# Engineering an antibody Fv against bovine adrenodoxin

The target was bovine adrenodoxin, a small iron-sulfur protein that carries electrons in mitochondria. The site covered an aspartate-rich helix, the loop following it, a helix near the C-terminus and several other loop segments.

Target sequence: SSSEDKITVHFINRDGETLTTKGKIGDSLLDVVVQNNLDIDGFGACEGTLACSTCHLIFEQHIFEKLEAITDEENDMLDLAYGLTDRSRLGCQICLTKAMDNMTVRVPDAVSDARESIDMGMNSSKIE

Starting Fv sequences: VH: QVQLQESGPGLVKPSQTLSLTCSFSGFSLSTLGLAVGWIRQPSGKGLEWLAYINSRDRKRYNPSLKSRLTISKDTSKNQVSLKITSVTAADTAVYFCARSLNGDTDYWGQGTLVTVSS VL: DIQMTQSTSSLSASVGDRVTITCRASQRIAKNLAWYQQKPGKAVKLLIYYASTLQSGVPSRFSGSGSGTDYTLTISSLQQEDFATYFCQQVFGYPLTFGQGTKLEIK

The two are predicted to dock like this:
């Protein structure tokens, strides 16, 4: 049946709410968000054409390590993503596998205060 | 404080190579999402993004000029350089060095005028 | 390439006025839009990023709004130092592109 082709994915939204849903093996994480009408503001604005960074997701380390190698095109788009981490990928480029069952992905903040950390050596008194 | 300063030739003859250097201080080009690069503005006209180079040495160029642009960095000197080959009068502009974080250009230099004239 | 259009190239206003400057993208950009202020002889200044987030050190009379393709910059009570040229920029995707600019002049 269709349940044998599906896995469970947990999305931690920007407000900390966990959105739990099922996706079909072979679907992208963008497909999962769209098909299940998950309430993630602004997600996937270019509809998976790799023309934007709005499907940015942060993966658990053990999942991230086994993802297909990032392309230069995806990496260039990630440059524009707020909340970039060393475990970041664009969800439209990541298709579900059986090994991803019950994985958790986090939606980064739409706005990040990364400027504070960059300027701390010169401007740390501004914050503390 | 964060500062960026452009250095360039002022006057360049057509068909020559325009070389620009940006010296920056108050930050290191080491953080994910951070880039330094170049934006230009012809007199009385709008802004045109030219190129960025990020902390991982990845380079992005405006495709309308891509074959003529070369960006590079010298991390030890906190410098980023741009070369534009085969210049014409259309390349006359004020050239700004700028810092980008996740695409947003949060610090700009004062700009340096480059005139292409015979 | 994503085209950014500021349909008004010049705008006249008086100190104290509420001023709205508009910017339209040729496609949806999911609030990945920045606003800049340019004055002669001064470095360009980032005012707003992510459509509505105020950059540190920018006066609260500046605000941004919009979604999809249509974005606005609002100055709630215009001050003498606000006479400048204002640019929008999409940061949704490369190549990064700017609007043509709107020059705000004293009436």
């Amino acid at each position: 049946s269709s349940s044998e082709d599906k896995i469970t994915v947990h999305f931690i939204n920007r407000d900390g709410e966990t959105l739990t849903t099922k996706g079909k093996i072979g679907d992208s994480l963008l497909d999962v968000v769209v098909q299940n009408n998950l309430d993630i503001d602004g997600f996937g604005a270019c509809e998976g054409t790799l023309a934007c960074s709005t499907c940015h997701l942060i993966f658990e380390q053990h999942i991230f390590e086994k993802l297909e190698a990032i392309t230069d095109e995806e990496n260039d788009m990630l440059d524009l993503a707020y909340g970039l981490t060393d475990r970041s990928r664009l969800g439209c480029q990541i298709c579900l596998t059986k090994a991803m069952d019950n994985m958790t992905v986090r939606v980064p903040d739409a706005v990040s205060d990364a400027r504070e950390s960059i300027d701390m050596g010169m401007n740390s008194s501004k914050i503390e | 404080q964060v500062q960026l300063q452009e250095s360039g030739p002022g006057l360049v003859k057509p068909s020559q190579t325009l070389s620009l250097t940006c010296s920056f201080s108050g930050f290191s080009l080491s953080t994910l999402g951070l880039a330094v690069g170049w934006i230009r503005q012809p007199s009385g006209k709008g802004l045109e993004w030219l190129a960025y180079i990020n902390s991982r040495d990845r380079k992005r160029y405006n495709p309308s000029l891509k074959s003529r642009l070369t960006i590079s960095k010298d991390t030890s000197k906190n410098q980023v350089s741009l070369k534009i080959t085969s210049v014409t009068a259309a390349d006359t502009a004020v050239y700004f060095c700028a810092r980008s974080l996740n695409g947003d250009t949060d610090y700009w230099g004062q700009g340096t005028l480059v005139t292409v004239s015979s | 390439d994503i085209q950014m259009t500021q349909s008004t190239s010049s705008l006249s206003a008086s100190v104290g006025d509420r001023v709205t400057i508009t910017c339209r993208a040729s496609q949806r950009i999911a609030k990945n839009l920045a606003w800049y202020q340019q004055k002669p002889g001064k470095a360009v200044k980032l005012l707003i990023y992510y459509a509505s987030t105020l950059q540190s050190g920018v006066p609260s009379r500046f605000s941004g709004s919009g979604s999809g393709t249509d974005y606005t910059l609002t100055i709630s009570s215009l001050q003498q130092e606000d006479f400048a040229t204002y640019f929008c920029q999409q940061v949704f995707g490369y190549p990064l592109t700017f609007g043509q600019g709107t020059k705000l002049e004293i009436k």

All structures and effects on binding were predicted by computation, and none was measured in an experiment. Residues are numbered sequentially along each chain, not by an antibody scheme.

In the starting model, CDR-H2 faced target D72, D76 and D79, while CDR-H3 reached target Y82, R115 and I118. The light chain also met target Y82 and lay against target A45, C52, L80 and V111. Each round modified the baseline, meaning the best design so far, and was judged against it.

## Round 1: light-chain F92Y/L96V

Light-chain F92Y/L96V left predicted binding essentially unchanged, and the starting design remained the baseline. The tyrosine kept the phenylalanine's contact with target C52, exchanged A45 for A51 and hydrogen-bonded to the A51 backbone. The shorter valine largely withdrew from target L80. A gain and a loss may have cancelled, or neither may have mattered much.

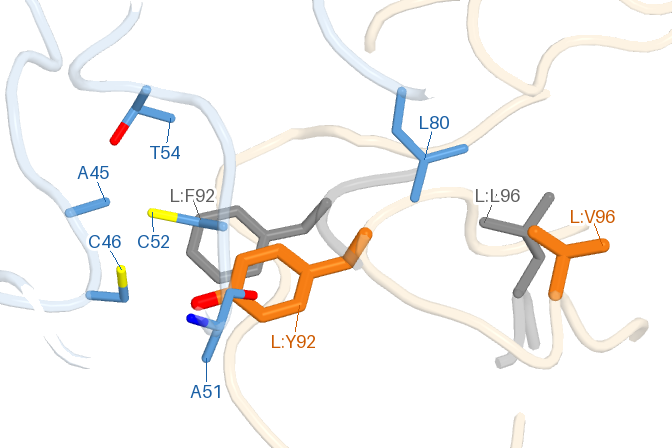
Light-chain F92Y/L96V near target A45, A51, C52 and L80, with old side chains in gray, new ones in orange and target residues in blue. Here and below, any dashes link polar atoms that lie close in one sampled model; the discussion ignores those that don't recur across predictions.

## Round 2: heavy-chain L101V and light-chain N32H

Heavy-chain L101V with light-chain N32H was predicted to be neutral and was not kept. Valine preserved the leucine's packing against target R115 and I118 but lost A114. The histidine, like the asparagine before it, only grazed target Y82, and its contacts with S53, T54 and L80 were also marginal.

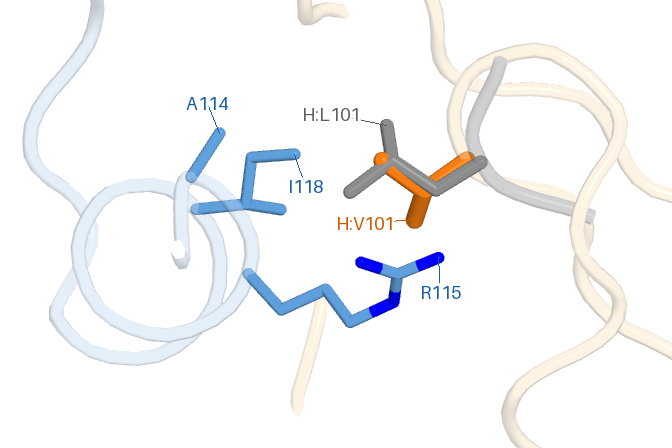
Heavy-chain L101V beside target A114, R115 and I118.

## Round 3: heavy-chain R58H/N102M

Heavy-chain R58H/N102M gave a poorer predicted binder and was discarded. The arginine had formed salt bridges with target D72 and D76, which histidine replaced with hydrogen bonds. Methionine still lay against target A81 and Y82 but lacked the asparagine's hydrogen bond to the A81 backbone. Either loss could have been responsible.

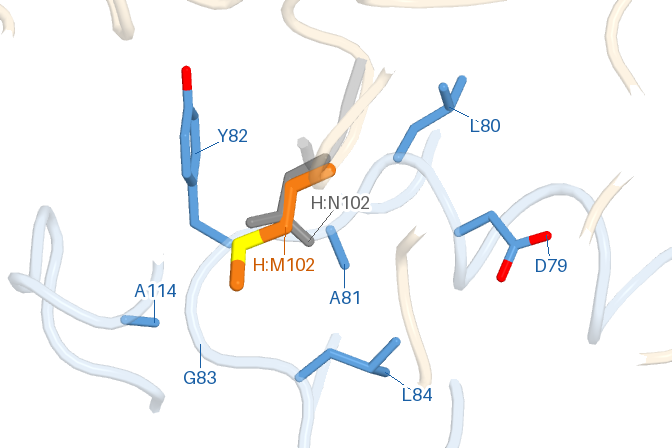
Heavy-chain N102M with target A81, Y82 and their neighbors.

## Round 4: heavy-chain S30R and light-chain N32Y

With heavy-chain S30R and light-chain N32Y, computed binding went up, and both changes entered the baseline. The tyrosine rested against target T54 and Y82, a surface the asparagine had scarcely reached. The arginine only brushed target I127, replacing a serine that made no consistent contact. Filling a gap with an aromatic ring was the likelier explanation, although the changes were not tested separately.

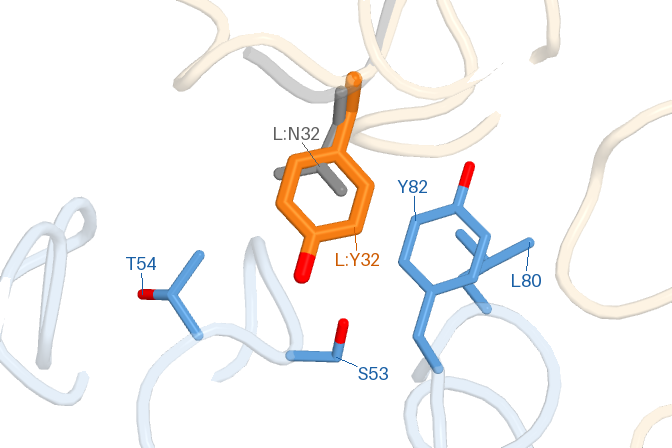
Light-chain N32Y among target S53, T54, L80 and Y82.

## Round 5: light-chain Y94W

Light-chain Y94W improved predicted binding and was carried forward. Both residues hydrogen-bonded to the backbone of target D76 and packed against L80, while the tyrosine's contact with M77 disappeared. Elsewhere, heavy-chain R58 gained contacts with target D72 and N75. The larger indole ring may have fitted this helix better, but the contacts alone did not explain the gain.

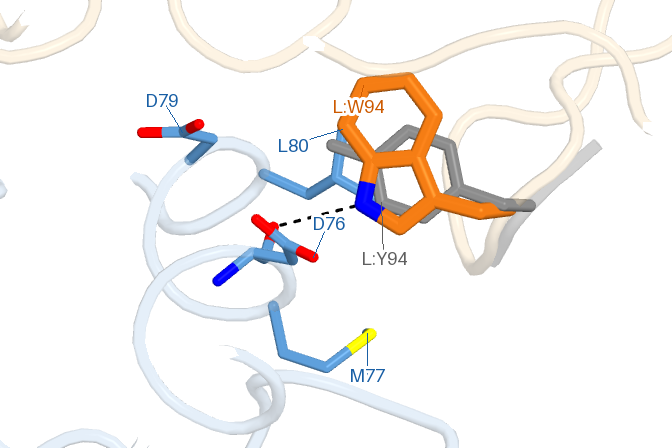
Light-chain Y94W alongside target D76, M77, D79 and L80.

## Round 6: light-chain V91F

Light-chain V91F was predicted to be deleterious, so the valine stayed. It had made only glancing contact with target L80 and Y82, whereas phenylalanine packed against Y82. However, heavy-chain R56 lost its hydrogen bond to target N75 and its salt bridge with D79. The added bulk may have disturbed the arrangement of the surrounding loops.

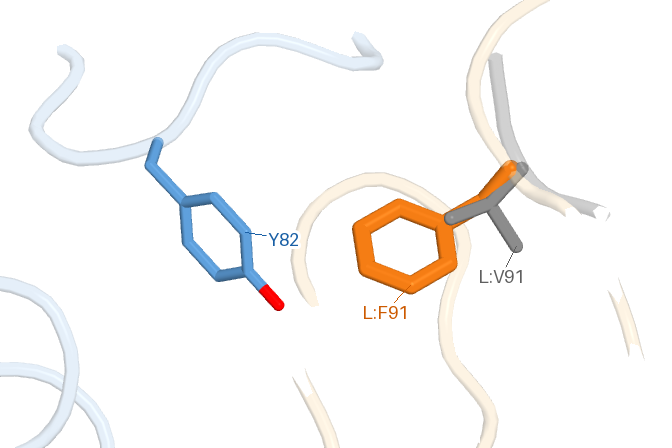
Light-chain V91F next to target Y82.

## Round 7: light-chain Y49R/W94Y

Light-chain Y49R/W94Y reduced predicted binding, and the baseline stood. The arginine gave up the tyrosine's packing against target Y82 for a salt bridge with D113 and a hydrogen bond to the V111 backbone. It also brought positive charge near target R115. That repulsion, the lost packing or the removal of the tryptophan, with its hydrogen bond to target D76, could each have contributed.

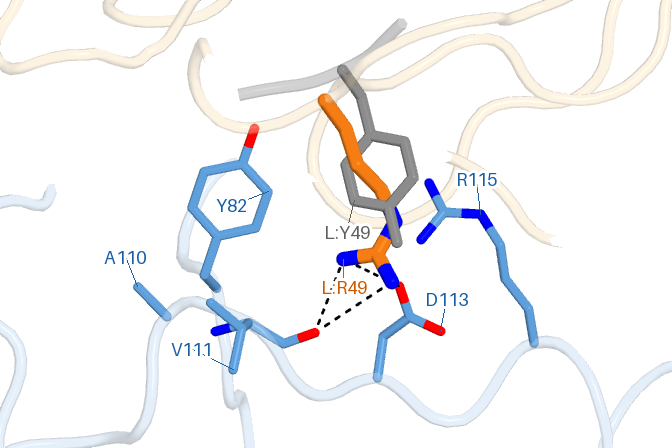
Light-chain Y49R with target Y82, V111, D113 and R115.

## Round 8: light-chain Y32N/W94Y

Light-chain Y32N/W94Y produced a far poorer predicted binder and was rejected. The asparagine lost the ring's packing against target T54 and Y82. The tyrosine replacing tryptophan still met target L80 but hydrogen-bonded to D79 instead of the D76 backbone. The Fv also shifted on the target, suggesting that the replaced rings had together helped to position it.

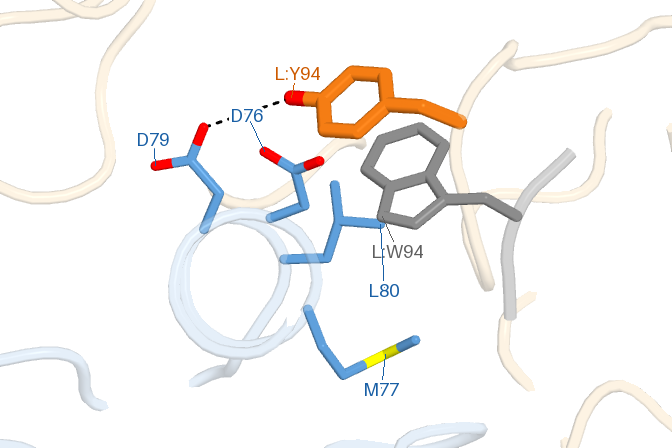
Light-chain W94Y near target D76, M77, D79 and L80.

## Round 9: light-chain F92M

After light-chain F92M, computed binding stayed about level, and the phenylalanine was retained. Methionine kept the contact with target C52 and lost the one with A45. Together with round 1, this suggested that the position tolerated various large side chains able to reach C52.

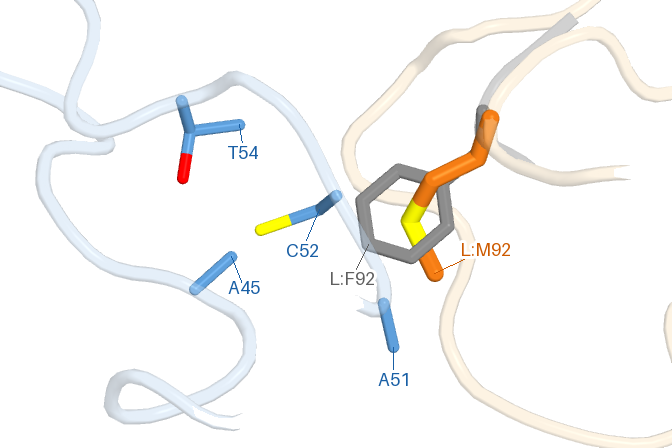
Light-chain F92M beside target A45, A51, C52 and T54.

## Round 10: heavy-chain N102Y and light-chain Y32L

Heavy-chain N102Y with light-chain Y32L was about as likely to bind as the baseline, by the model, and was not adopted. The new tyrosine lost the hydrogen bond to target A81 but extended its packing beyond A81 and Y82 to G83, A114 and R115. The leucine lost target Y82 and hardly reached T54. Broader heavy-chain packing may have offset the light-chain loss.

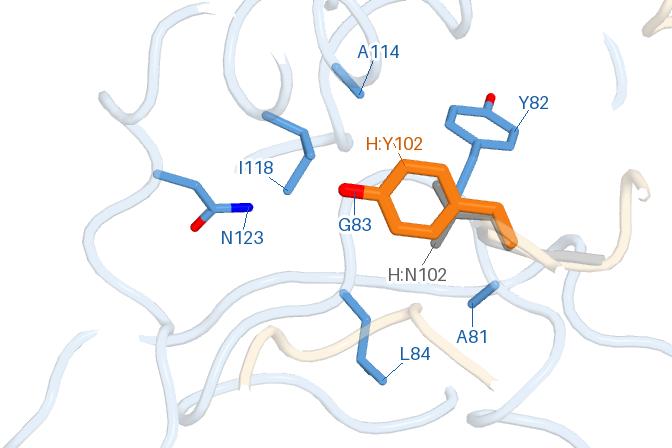
Heavy-chain N102Y among target A81, Y82, G83 and A114.

## Round 11: heavy-chain R60K and light-chain Y32N

With heavy-chain R60K and light-chain Y32N, computed binding went down, and neither change was kept. Lysine reproduced the arginine's packing and salt bridge with target D76, while asparagine again fell short of T54 and Y82. The missing aromatic ring was the more plausible cause, though a cost from the lysine could not be excluded.

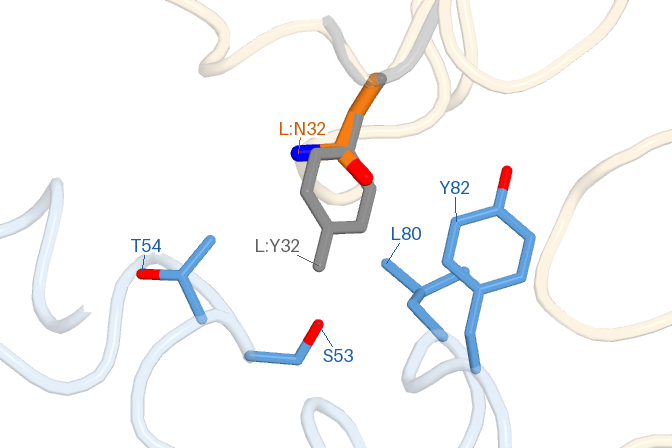
Light-chain Y32N with target S53, T54, L80 and Y82.

## Round 12: heavy-chain D104R

Heavy-chain D104R made the design less likely to bind, by the model, and was dropped. The aspartate had paired with target R115 and had both packed against and hydrogen-bonded to Y82. Arginine exchanged all of this for a salt bridge with target D113. Although the target was acidic overall, this patch appeared to prefer a negatively charged partner.

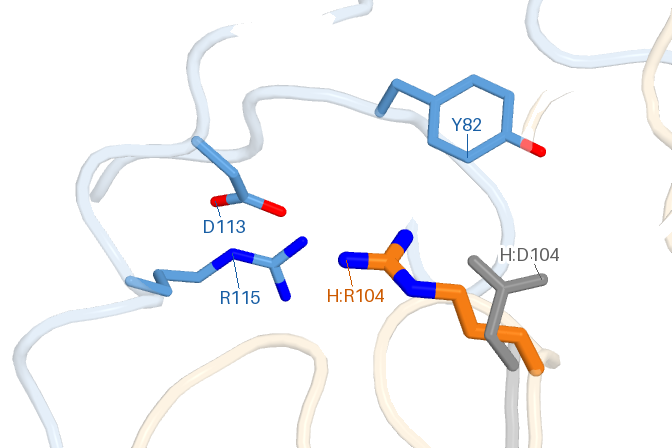
Heavy-chain D104R near target Y82, D113 and R115.

## Round 13: heavy-chain L101Q and light-chain W94Y

Heavy-chain L101Q with light-chain W94Y greatly reduced predicted binding, leaving the baseline in place. Glutamine kept the leucine's contacts with target R115 and I118 and hydrogen-bonded to R115. The tyrosine held on to target L80 but lacked the tryptophan's hydrogen bond to the D76 backbone. Reversing round 5 probably contributed, and a polar amide beside target I118 may have added a desolvation cost, but the contacts did not account for so large a drop.

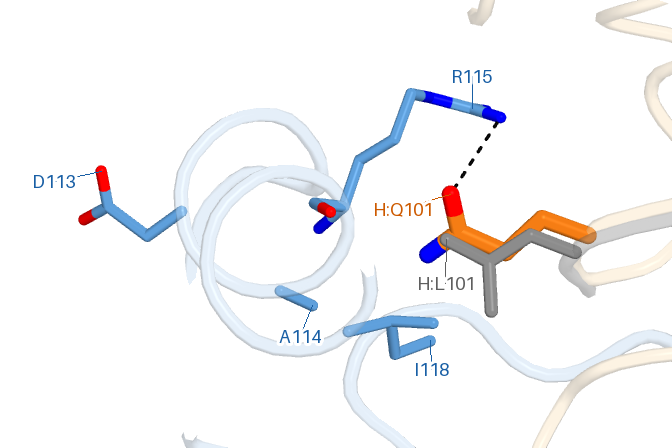
Heavy-chain L101Q beside target D113, A114, R115 and I118.

## Round 14: heavy-chain T31Y/L101H

Heavy-chain T31Y/L101H was predicted to be neutral and was set aside. The tyrosine kept the threonine's packing against target I118 and spread onto N123 and K126. Histidine retained target R115 and I118, added D113 and A114, and hydrogen-bonded to R115. Wider contact thus brought no evident benefit, and the tolerance of histidine argued against polarity alone explaining round 13.

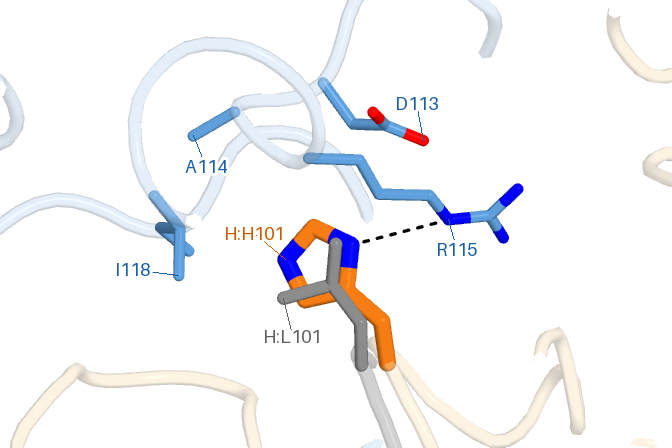
Heavy-chain L101H with target D113, A114, R115 and I118.

## Round 15: heavy-chain L29F/R60H

Heavy-chain L29F/R60H gave a better predicted binder, which became the baseline. Histidine gave up the arginine's salt bridge with target D76 but still lay against it, and added packing and a hydrogen bond with D79. Heavy-chain R58 also gained a salt bridge with target D79. Neither leucine nor phenylalanine at heavy-chain position 29 made lasting contact with the target, but an effect on loop shape was possible, so the credit belonged to the pair.

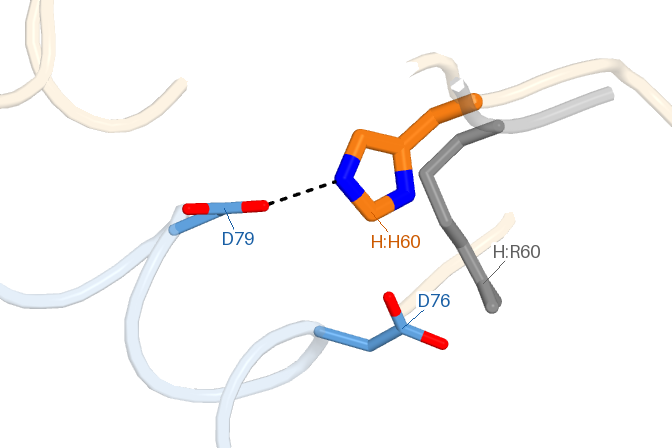
Heavy-chain R60H alongside target D76 and D79.

## Round 16: heavy-chain N54Y/R58Y

Heavy-chain N54Y/R58Y was predicted to be strongly deleterious and was not retained. The tyrosine replacing asparagine stayed with target D79, now hydrogen-bonding to its backbone. The one replacing arginine engaged only target N75, forfeiting the salt bridges with D72, D76 and D79. As in round 3, removing positive charge from this acidic helix was a likely cause, though neither round isolated it.

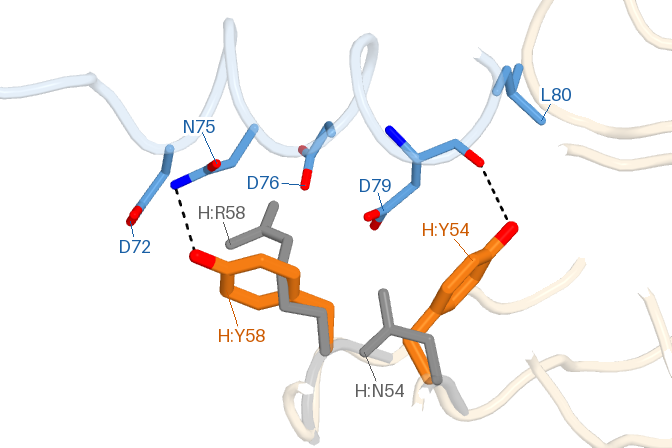
Heavy-chain N54Y/R58Y near target D72, N75, D76, D79 and L80.

## The final design and what the target favored

The best design was the baseline from round 15, carrying heavy-chain L29F/S30R/R60H and light-chain N32Y/Y94W. It was a far better predicted binder than the starting Fv, and its interface was modelled with confidence.

Final Fv sequences: VH: QVQLQESGPGLVKPSQTLSLTCSFSGFSFRTLGLAVGWIRQPSGKGLEWLAYINSRDRKHYNPSLKSRLTISKDTSKNQVSLKITSVTAADTAVYFCARSLNGDTDYWGQGTLVTVSS VL: DIQMTQSTSSLSASVGDRVTITCRASQRIAKYLAWYQQKPGKAVKLLIYYASTLQSGVPSRFSGSGSGTDYTLTISSLQQEDFATYFCQQVFGWPLTFGQGTKLEIK

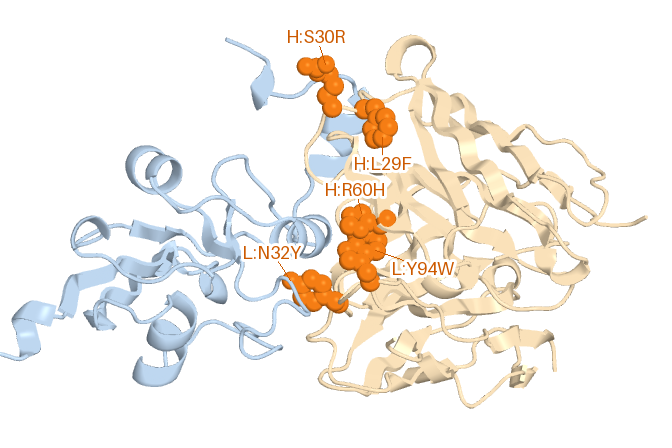
The whole final complex, with the target in pale blue, the binder in pale orange and side chains that differ from the start as orange spheres.

The predictions favored matching charge patch by patch. The helix bearing target D72, D76 and D79 was best served by arginine at heavy-chain position 58, flanked by the hydrogen-bonding heavy-chain N54 and H60, the latter tested only together with heavy-chain F29. Target R115 was instead met by the carboxylates of heavy-chain D104 and D106.

They also favored large aromatic side chains in particular places: light-chain W94 against target D76 and L80, and light-chain Y32 against target T54 and Y82. The tryptophan had the clearest support, having improved predicted binding on its own. Light-chain position 92 accepted phenylalanine, tyrosine or methionine, and heavy-chain position 101 accepted leucine or, in paired changes, valine or histidine.

The computed results argued against reversing the charge of heavy-chain D104, enlarging light-chain V91 to phenylalanine, or returning light-chain Y32 and W94 to their starting residues. Less direct evidence, from paired changes, counted against replacing heavy-chain R58, placing arginine near target R115, or using glutamine at heavy-chain position 101.